# Editing an antibody against a Shewanella hydrogenase chaperone

The starting design is an antibody Fv set against a HypC/HybG/HupF family hydrogenase formation chaperone from Shewanella. All structures and binding effects here come from computation, not experiment.

Target: MCLSIPSRIVELHPEEQAVTVETLGVKRKVSSHLMDEQLALDDYVLIHIGFVMNKIDKADAEQSLALYQEIVAKMNEQEAQS

Starting design: VH: DVQLQESGPSLVKPSQTLSLTCSVTGDSITDKLWSWIRKFPGNRLEYMGYVYPGDVTGYNPSLKSRISITRDTSKNQYYLDLNSVTTEDTATYYCANEDLDYWGQGTLVTVSA VL: DIVLTQSPATLSVTPGNSVSLSCRASQSLLIYLHWYQQKSHESPRLLIKAAFERESGIPSRFSGSGSGTDFTLSINSVETEDFGMYFCQQDFTELPTFGGGTKLEIK

Predicted starting complex, target first:
């Protein structure tokens, strides 16, 4: 996936096989039932079609989030000027 | 490039099971997610569900007890079974890859007495 | 379920003019909103992914904008091959959902 934005786990819901993630300030509850490995608070994950698909390294996640924040800022700037 | 092709009957009687095959070439289905989508008369698209590695599935709640998606990795094919069909299941059925950027040609299935 | 509301349902346009198609989501999607074109007797064709990223091979007259809940597909100088159905699709939460579509037709 070309534009998978990393998400940070902020809440665990083990009884529901779900987690709450935060992505660029937006929270959502997503299923984690596809994951074989344990998930913990502050883990970074990739979400695909509304499910947790991967855990990723924190340094890689922070780099990707910085890039996406720049892209979104550029798009909003261009939209405001058109 | 990945190519997908739907096959199966074009006419199914009410109360029967609609069974379709998606044949995939140019990529292996083993380690990826594969989808079924349908388009009703009137141009409404509905995501039906997926099969994922380990034969894990996810289904649209509107189809919950009627749908089954399975796969055969040795044939590089995956399948849709929709039980107890009615005329409201008349639609064009598509198979598609994980990112929904490669779709089959679609196959029209008519449910009629 | 996330509901995607596309407007208008039908757009009549003379070739050469520009149009904008709207997709509004019932909750924030960030940029997890994608645009498809479907012409008669064809399968859907992905145009724009992640709100603004044009797919390979898609003409530059197509562009996407917006984030959160309000998204726009713009077509500069509509060509005759552009007529057909346009759908938005989200994959931010659970199973993907599609908008009801906008039909682009010749005026």
């Amino acid at each position: 996936m070309c534009l998978s934005i990393p998400s940070r786990i902020v809440e665990l819901h083990p009884e529901e096989q779900a987690v709450t993630v935060e992505t660029l300030g937006v929270k959502r509850k997503v299923s984690s039932h596809l994951m074989d490995e344990q998930l913990a608070l502050d883990d970074y994950v990739l979400i695909h079609i509304g499910f947790v698909m991967n855990k990723i390294d924190k340094a890689d996640a922070e780099q990707s989030l910085a890039l996406y924040q720049e892209i979104v800022a550029k798009m909003n700037e261009q939209e405001a000027q058109s | 490039d990945v190519q997908l092709q739907e096959s199966g009957p074009s006419l199914v009687k009410p109360s029967q099971t609609l069974s379709l095959t998606c044949s995939v070439t140019g990529d292996s289905i083993t380690d990826k997610l594969w989808s079924w989508i349908r388009k009703f008369p009137g141009n409404r698209l509905e995501y039906m569900g997926y099969v994922y590695p380990g034969d894990v599935t996810g289904y649209n709640p509107s189809l919950k007890s009627r749908i089954s998606i399975t796969r055969d990795t040795s044939k590089n094919q995956y399948y849709l079974d929709l039980n107890s069909v009615t005329t409201e299941d008349t639609a064009t059925y598509y198979c598609a890859n994980e990112d929904l950027d490669y779709w089959g040609q679609g196959t029209l299935v008519t449910v009629s007495a | 379920d996330i509901v995607l509301t596309q407007s208008p349902a039908t757009l009549s346009v003379t070739p050469g003019n520009s149009v904008s198609l709207s997709c509004r989501a019932s909750q924030s999607l960030l940029i997890y909103l994608h645009w498809y074109q479907q012409k008669s007797h064809e399968s859907p064709r992905l145009l724009i992914k992640a709100a603004f990223e044009r797919e390979s091979g898609i003409p530059s007259r197509f562009s996407g904008s917006g984030s959160g809940t309000d998204f726009t597909l713009s077509i500069n100088s509509v060509e005759t091959e552009d007529f057909g159905m346009y759908f938005c699709q989200q994959d931010f939460t659970e199973l993907p959902t599609f908008g009801g579509g906008t039909k682009l037709e010749i005026k």

Binder residues are prefixed HC (heavy chain) or LC (light chain) and numbered sequentially along each chain; unprefixed residues are the target's. HC L33, HC Y50, LC D91 and LC P96 gather around the loop residue I49, while HC E98 hydrogen-bonds to H48. CDR-L1 lies against I5 and the stretch from T23 to V26, and CDR-L2 reaches L3, I71 and M75.

Each variant is built on and compared with the template, the best design so far.

## 1. HC Y50T

Is HC Y50T predicted to compromise binding?

Result: No, predicted binding is intact. Threonine gives up this CDR-H2 ring's packing on I49 and F51, and HC L33 and HC E98 also lose their contacts. The contacts do not explain this tolerance.

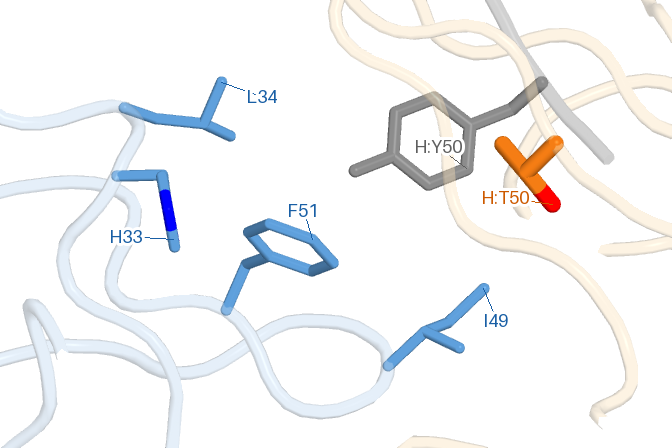
HC Y50T near H33, L34, I49 and F51, with the old side chain gray, the new one orange and target residues blue. The close-ups each come from a single predicted structure, whose polar contacts are dashed; the text follows the consensus of the predictions, so the two can differ.

## 2. LC F92Y

Say what LC F92Y does to the modelled interaction.

Result: Nothing notable; it holds. At this CDR-L3 position, tyrosine loses phenylalanine's contact with V26 but keeps the packing and backbone hydrogen bond with R28.

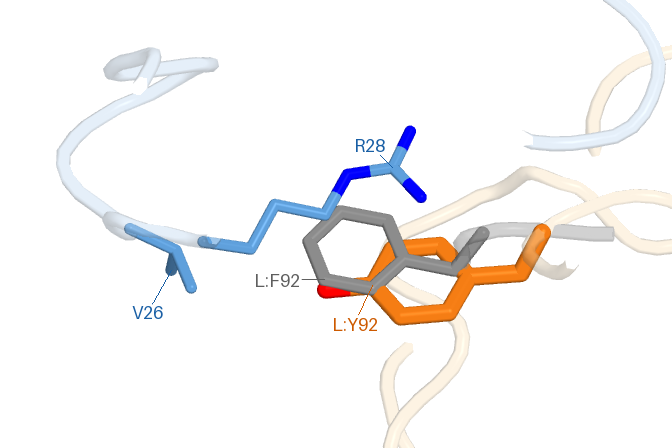
LC F92Y beside V26 and R28.

## 3. HC E98Q, LC F52V and LC L95I

Tighter or looser predicted binding after these edits?

Result: Looser, with no reliable pose. HC E98Q neutralizes the CDR-H3 partner of H48, LC F52V shrinks the side chain lying on I71 and M75, and LC L95I reshapes one that grazes I49 and F51. Their effects cannot be separated.

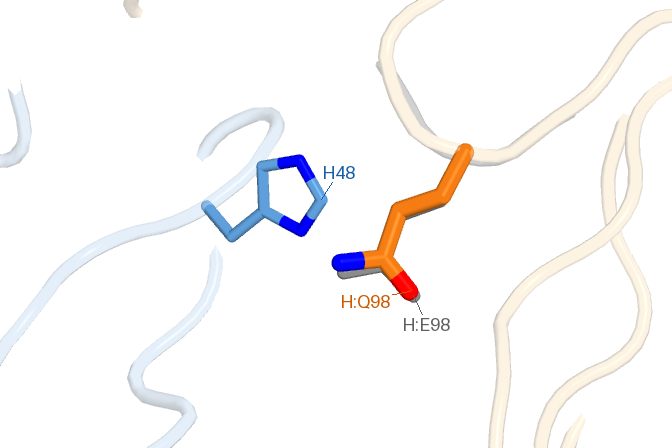
HC E98Q near H48, with the variant laid onto the earlier design's pose.

## 4. LC F92I

Would LC F92I be expected to raise or lower binding?

Result: Neither, most likely. Isoleucine still packs on R28, though the V26 contact and backbone hydrogen bond go. Elsewhere, HC V56 meets H33 and LC S65 bonds to E79. An aromatic ring seems optional here.

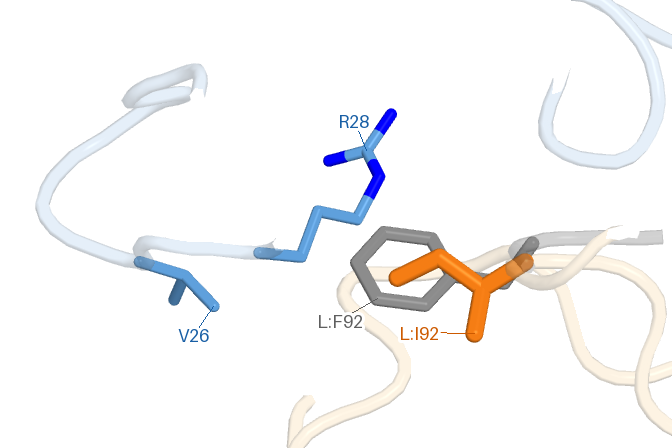
LC F92I beside V26 and R28.

## 5. HC G54K, HC D99T and LC T93D

Does this variant show enhanced predicted affinity?

Result: No, comparable. HC K54, like the glycine, finds no steady partner, and HC T99 only brushes H48. LC D93 loses threonine's backbone hydrogen bond with G50 and merely grazes R28 and I49, forming no salt bridge.

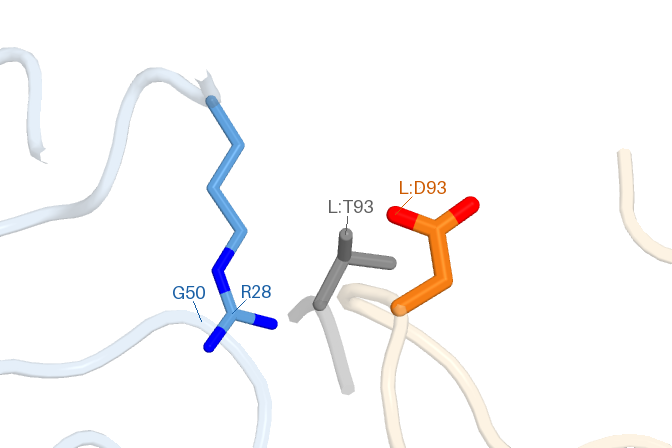
LC T93D near R28 and G50.

## 6. LC I31R

Does LC I31R compromise binding in the model?

Result: Yes, predicted binding suffers, and the pose becomes uncertain. This CDR-L1 isoleucine packs on I5, a nonpolar contact that probably suits a long, charged arginine poorly.

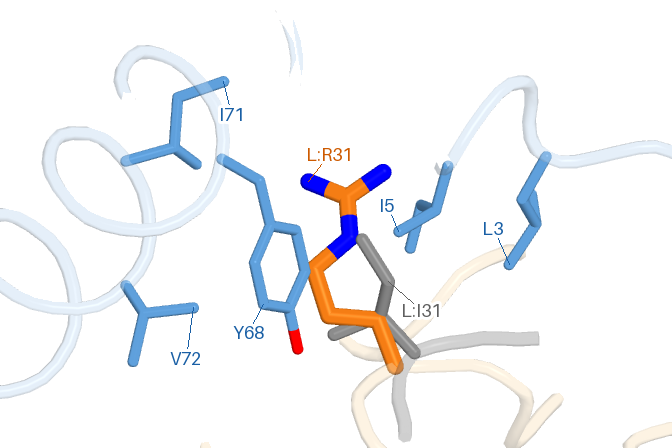
LC I31R among L3, I5, Y68, I71 and V72.

## 7. HC D99A, LC L30M and LC Y32P

What do these edits do to the predicted interaction?

Result: They loosen it, leaving no dependable pose. HC D99 only skims M1 and H48, whereas LC L30 packs on T23, L24 and V26, and LC Y32 on I5. Proline could distort CDR-L1, but no edit is tested alone.

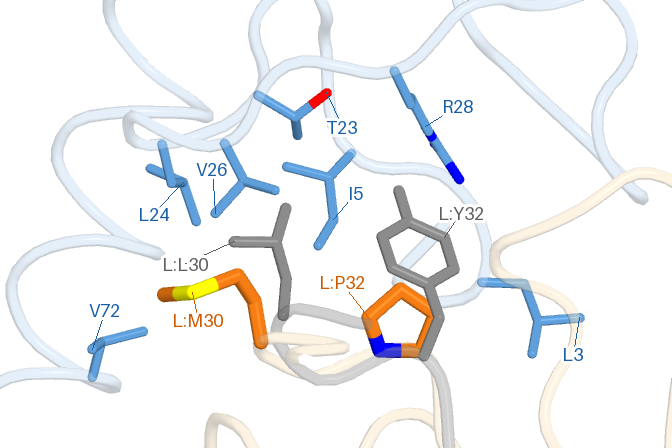
LC L30M and LC Y32P near L3, I5, T23, L24, V26, R28 and V72.

## 8. LC T93E

Tighter or looser in the model after LC T93E?

Result: Neither, really. Glutamate loses the backbone bond with G50 and makes only glancing contact with it and R28. Other residues gain contacts with M1, C2 and L3, perhaps compensating.

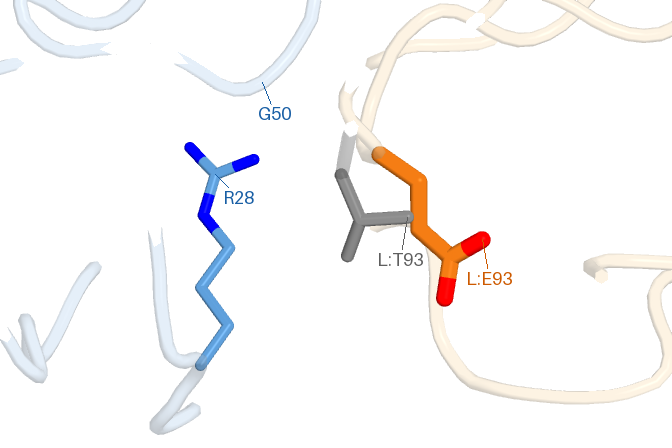
LC T93E near R28 and G50.

## 9. HC Y52R, HC T57S and LC E94I

Would these edits be expected to raise or lower binding?

Result: Neither; it likely stays unchanged. HC R52 keeps tyrosine's contact with L34 and trades M53 for F51, while HC S57 drops a faint touch on H33. LC I94 packs on F51, where glutamate only skirts I49 and G50. Contacts lost elsewhere, with L3 and I71, may offset this.

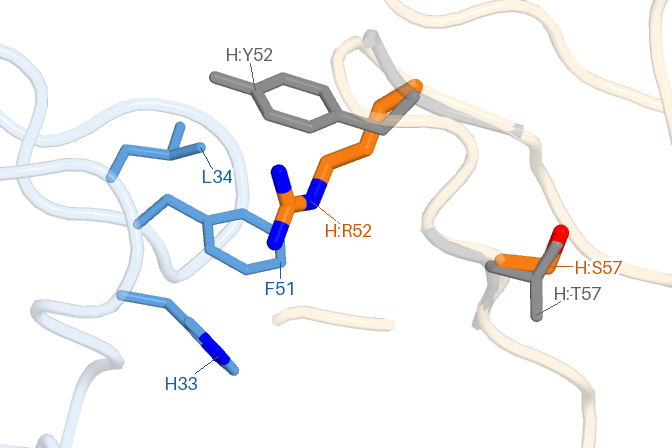
HC Y52R and HC T57S near H33, L34 and F51, with the old binder laid onto the new pose.

## 10. LC K49G

Does LC K49G enhance computed affinity?

Result: No, it is comparable. Neither lysine nor glycine at this framework position contacts the target steadily, so there seems little to lose.

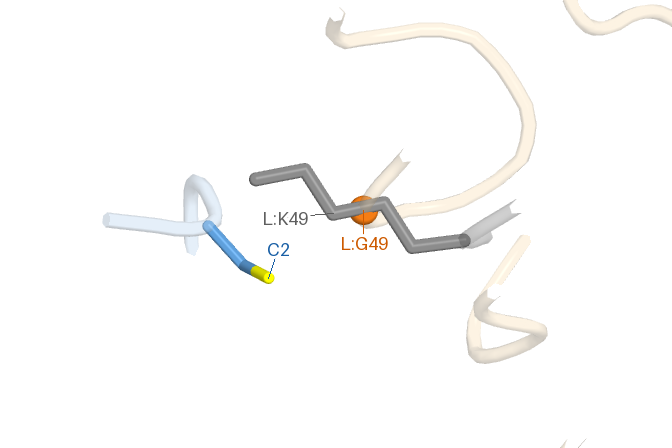
LC K49G near C2.

## 11. LC K49R

Tell me if LC K49R compromises predicted binding.

Result: No, it remains intact. Arginine reaches M1, unlike lysine, and LC S65 meets E79, while LC F52 loses I71. The position seems permissive.

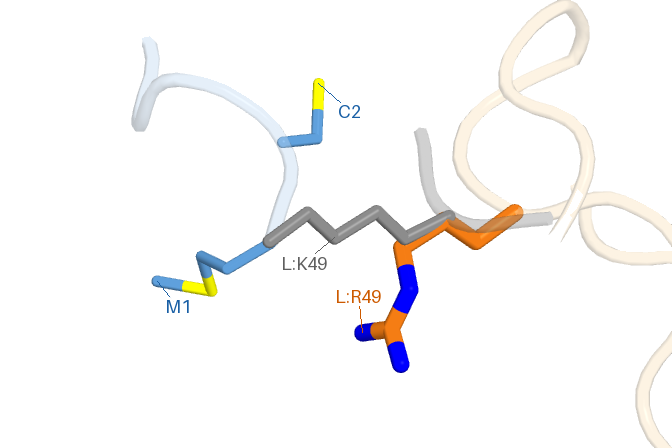
LC K49R near M1 and C2.

## 12. LC E94L

Say what LC E94L does to the modelled interaction.

Result: It tightens it, and the variant becomes the template. Leucine in CDR-L3 packs on G50 and F51, a nonpolar surface that plausibly suits it better than glutamate. The pose shifts: HC E98 gains I49, while HC V56, LC I31 and LC A50 lose L34, I5 and L3 respectively. Isoleucine brings no gain in variant 9, so shape or its companion edits may matter.

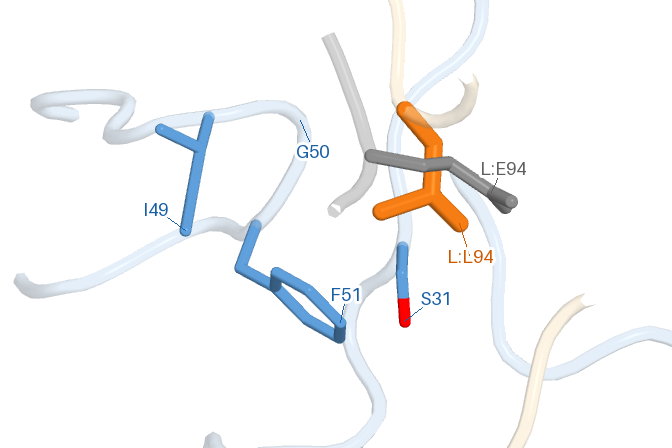
LC E94L near S31, I49, G50 and F51.

## 13. LC E53F

Tighter or looser predicted binding after LC E53F?

Result: Tighter, and the edit is carried forward. This CDR-L2 glutamate packs on M1 and hydrogen-bonds to its backbone. Phenylalanine keeps only the packing, and the LC G66 backbone gains a bond to N76. A ring may fit the greasy N-terminus well enough to outweigh the lost bond.

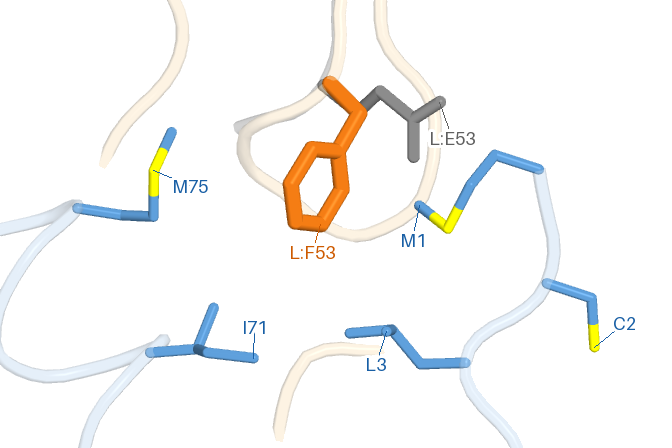
LC E53F near M1, C2, L3, I71 and M75.

## 14. LC L30F

Would LC L30F be expected to raise or lower binding?

Result: Lower it sharply, with no trustworthy pose. Leucine rests on the strand residues T23 and V26, where a rigid ring may not fit. Methionine also appears in a weaker design, variant 7, though alongside other edits.

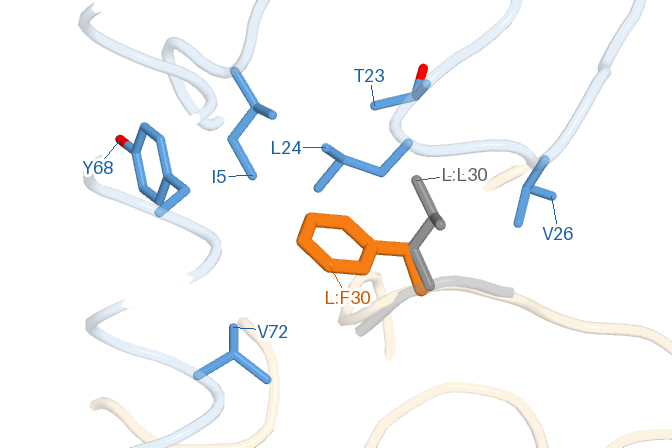
LC L30F among I5, T23, L24, V26, Y68 and V72.

## 15. HC V56Q, HC E98S and LC F92E

Does this variant show enhanced predicted affinity?

Result: No, it is greatly diminished, and the pose is unresolved. The edits replace HC V56 against H33, HC E98 against H48 and I49, and LC F92 against V26 and R28. Both variants replacing HC E98 fare worse, which hints at its importance without isolating it.

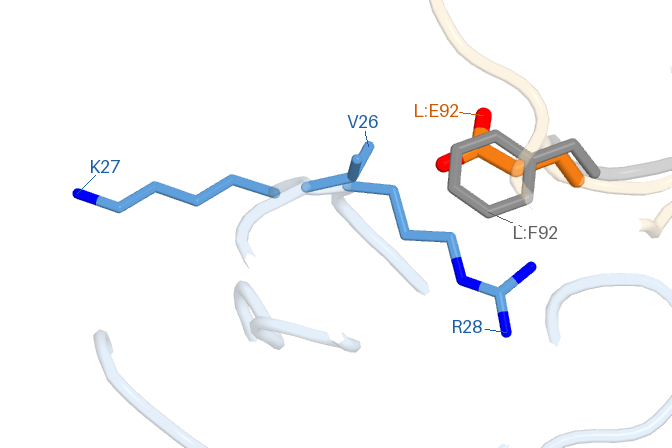
LC F92E near V26, K27 and R28.

## 16. LC A50E

Is LC A50E predicted to compromise binding?

Result: It isn't; predicted binding strengthens, giving a new template. This CDR-L2 alanine has no steady contact in the preceding template. Glutamate packs on C2 and hydrogen-bonds to the L3 backbone, and LC K49 also settles against C2. A longer side chain with an acceptor apparently suits this loop's available backbone.

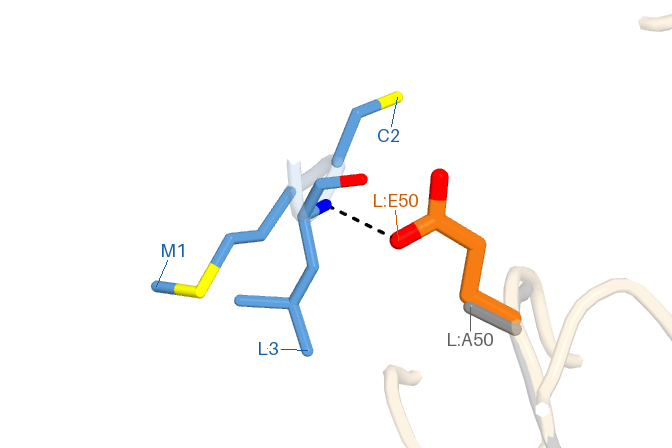
LC A50E beside M1, C2 and L3.

## 17. HC Y52D, HC G54K and HC T57S

What do these CDR-H2 edits do to the modelled interaction?

Result: They tighten it, and all are kept. HC D52 exchanges tyrosine's packing on L34 and F51 for a hydrogen bond to H33. Where glycine touches nothing steadily, HC K54 packs on H33 and L34, bonds to the H33 backbone and forms a salt bridge with D36. HC S57, like threonine, stays clear. The lysine finds no partner in variant 5, so it may need the neighboring aspartate or the shifted pose.

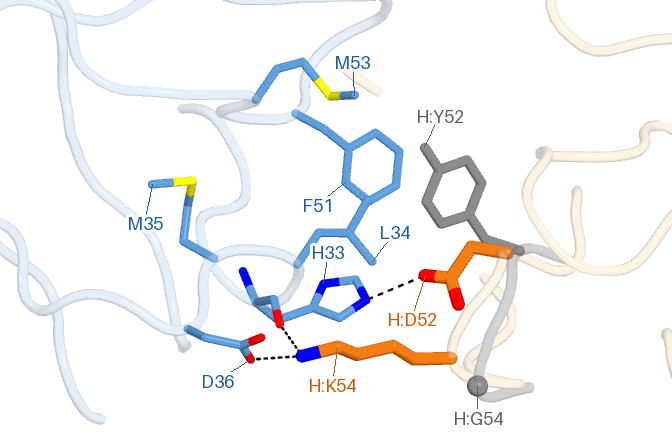
HC Y52D and HC G54K near H33, L34, M35, D36, F51 and M53.

## The final design

Variant 17 is the best overall, carrying LC E94L, LC E53F, LC A50E, HC Y52D, HC G54K and HC T57S. It is predicted to bind far better than the start, with a confidently modelled interface.

Final design: VH: DVQLQESGPSLVKPSQTLSLTCSVTGDSITDKLWSWIRKFPGNRLEYMGYVDPKDVSGYNPSLKSRISITRDTSKNQYYLDLNSVTTEDTATYYCANEDLDYWGQGTLVTVSA VL: DIVLTQSPATLSVTPGNSVSLSCRASQSLLIYLHWYQQKSHESPRLLIKEAFFRESGIPSRFSGSGSGTDFTLSINSVETEDFGMYFCQQDFTLLPTFGGGTKLEIK

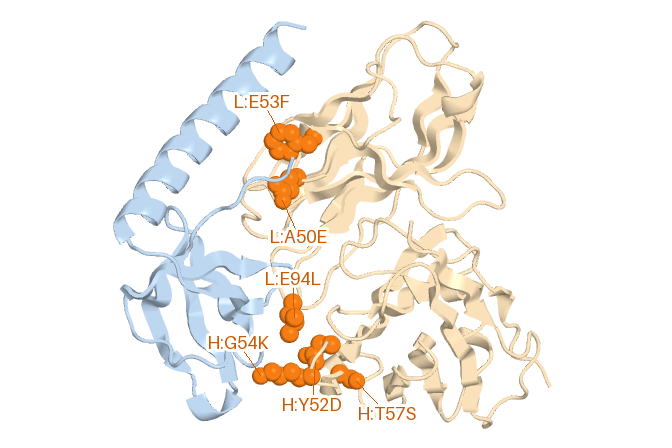
The whole final complex, with the target pale blue, the binder pale orange and side chains that differ from the start as orange spheres.

## What this target wants

The predictions favor nonpolar packing around I49, G50 and F51, notably leucine at LC 94. At the N-terminus they favor phenylalanine at LC 53, which ends up on L3, and glutamate at LC 50 to engage the backbone. The loop from H33 to D36 suits HC D52 and HC K54, introduced together.

They also favor keeping LC L30 on T23 and V26, and LC I31 on I5. On weaker evidence, keep HC E98 at H48 and LC F52 against the helix bearing M75. HC 50, LC 49 and LC 93 tolerate the substitutions tried, and LC 92 accepts tyrosine or isoleucine. Avoid phenylalanine at LC 30 and arginine at LC 31, and treat proline at LC 32 and glutamate at LC 92 with caution.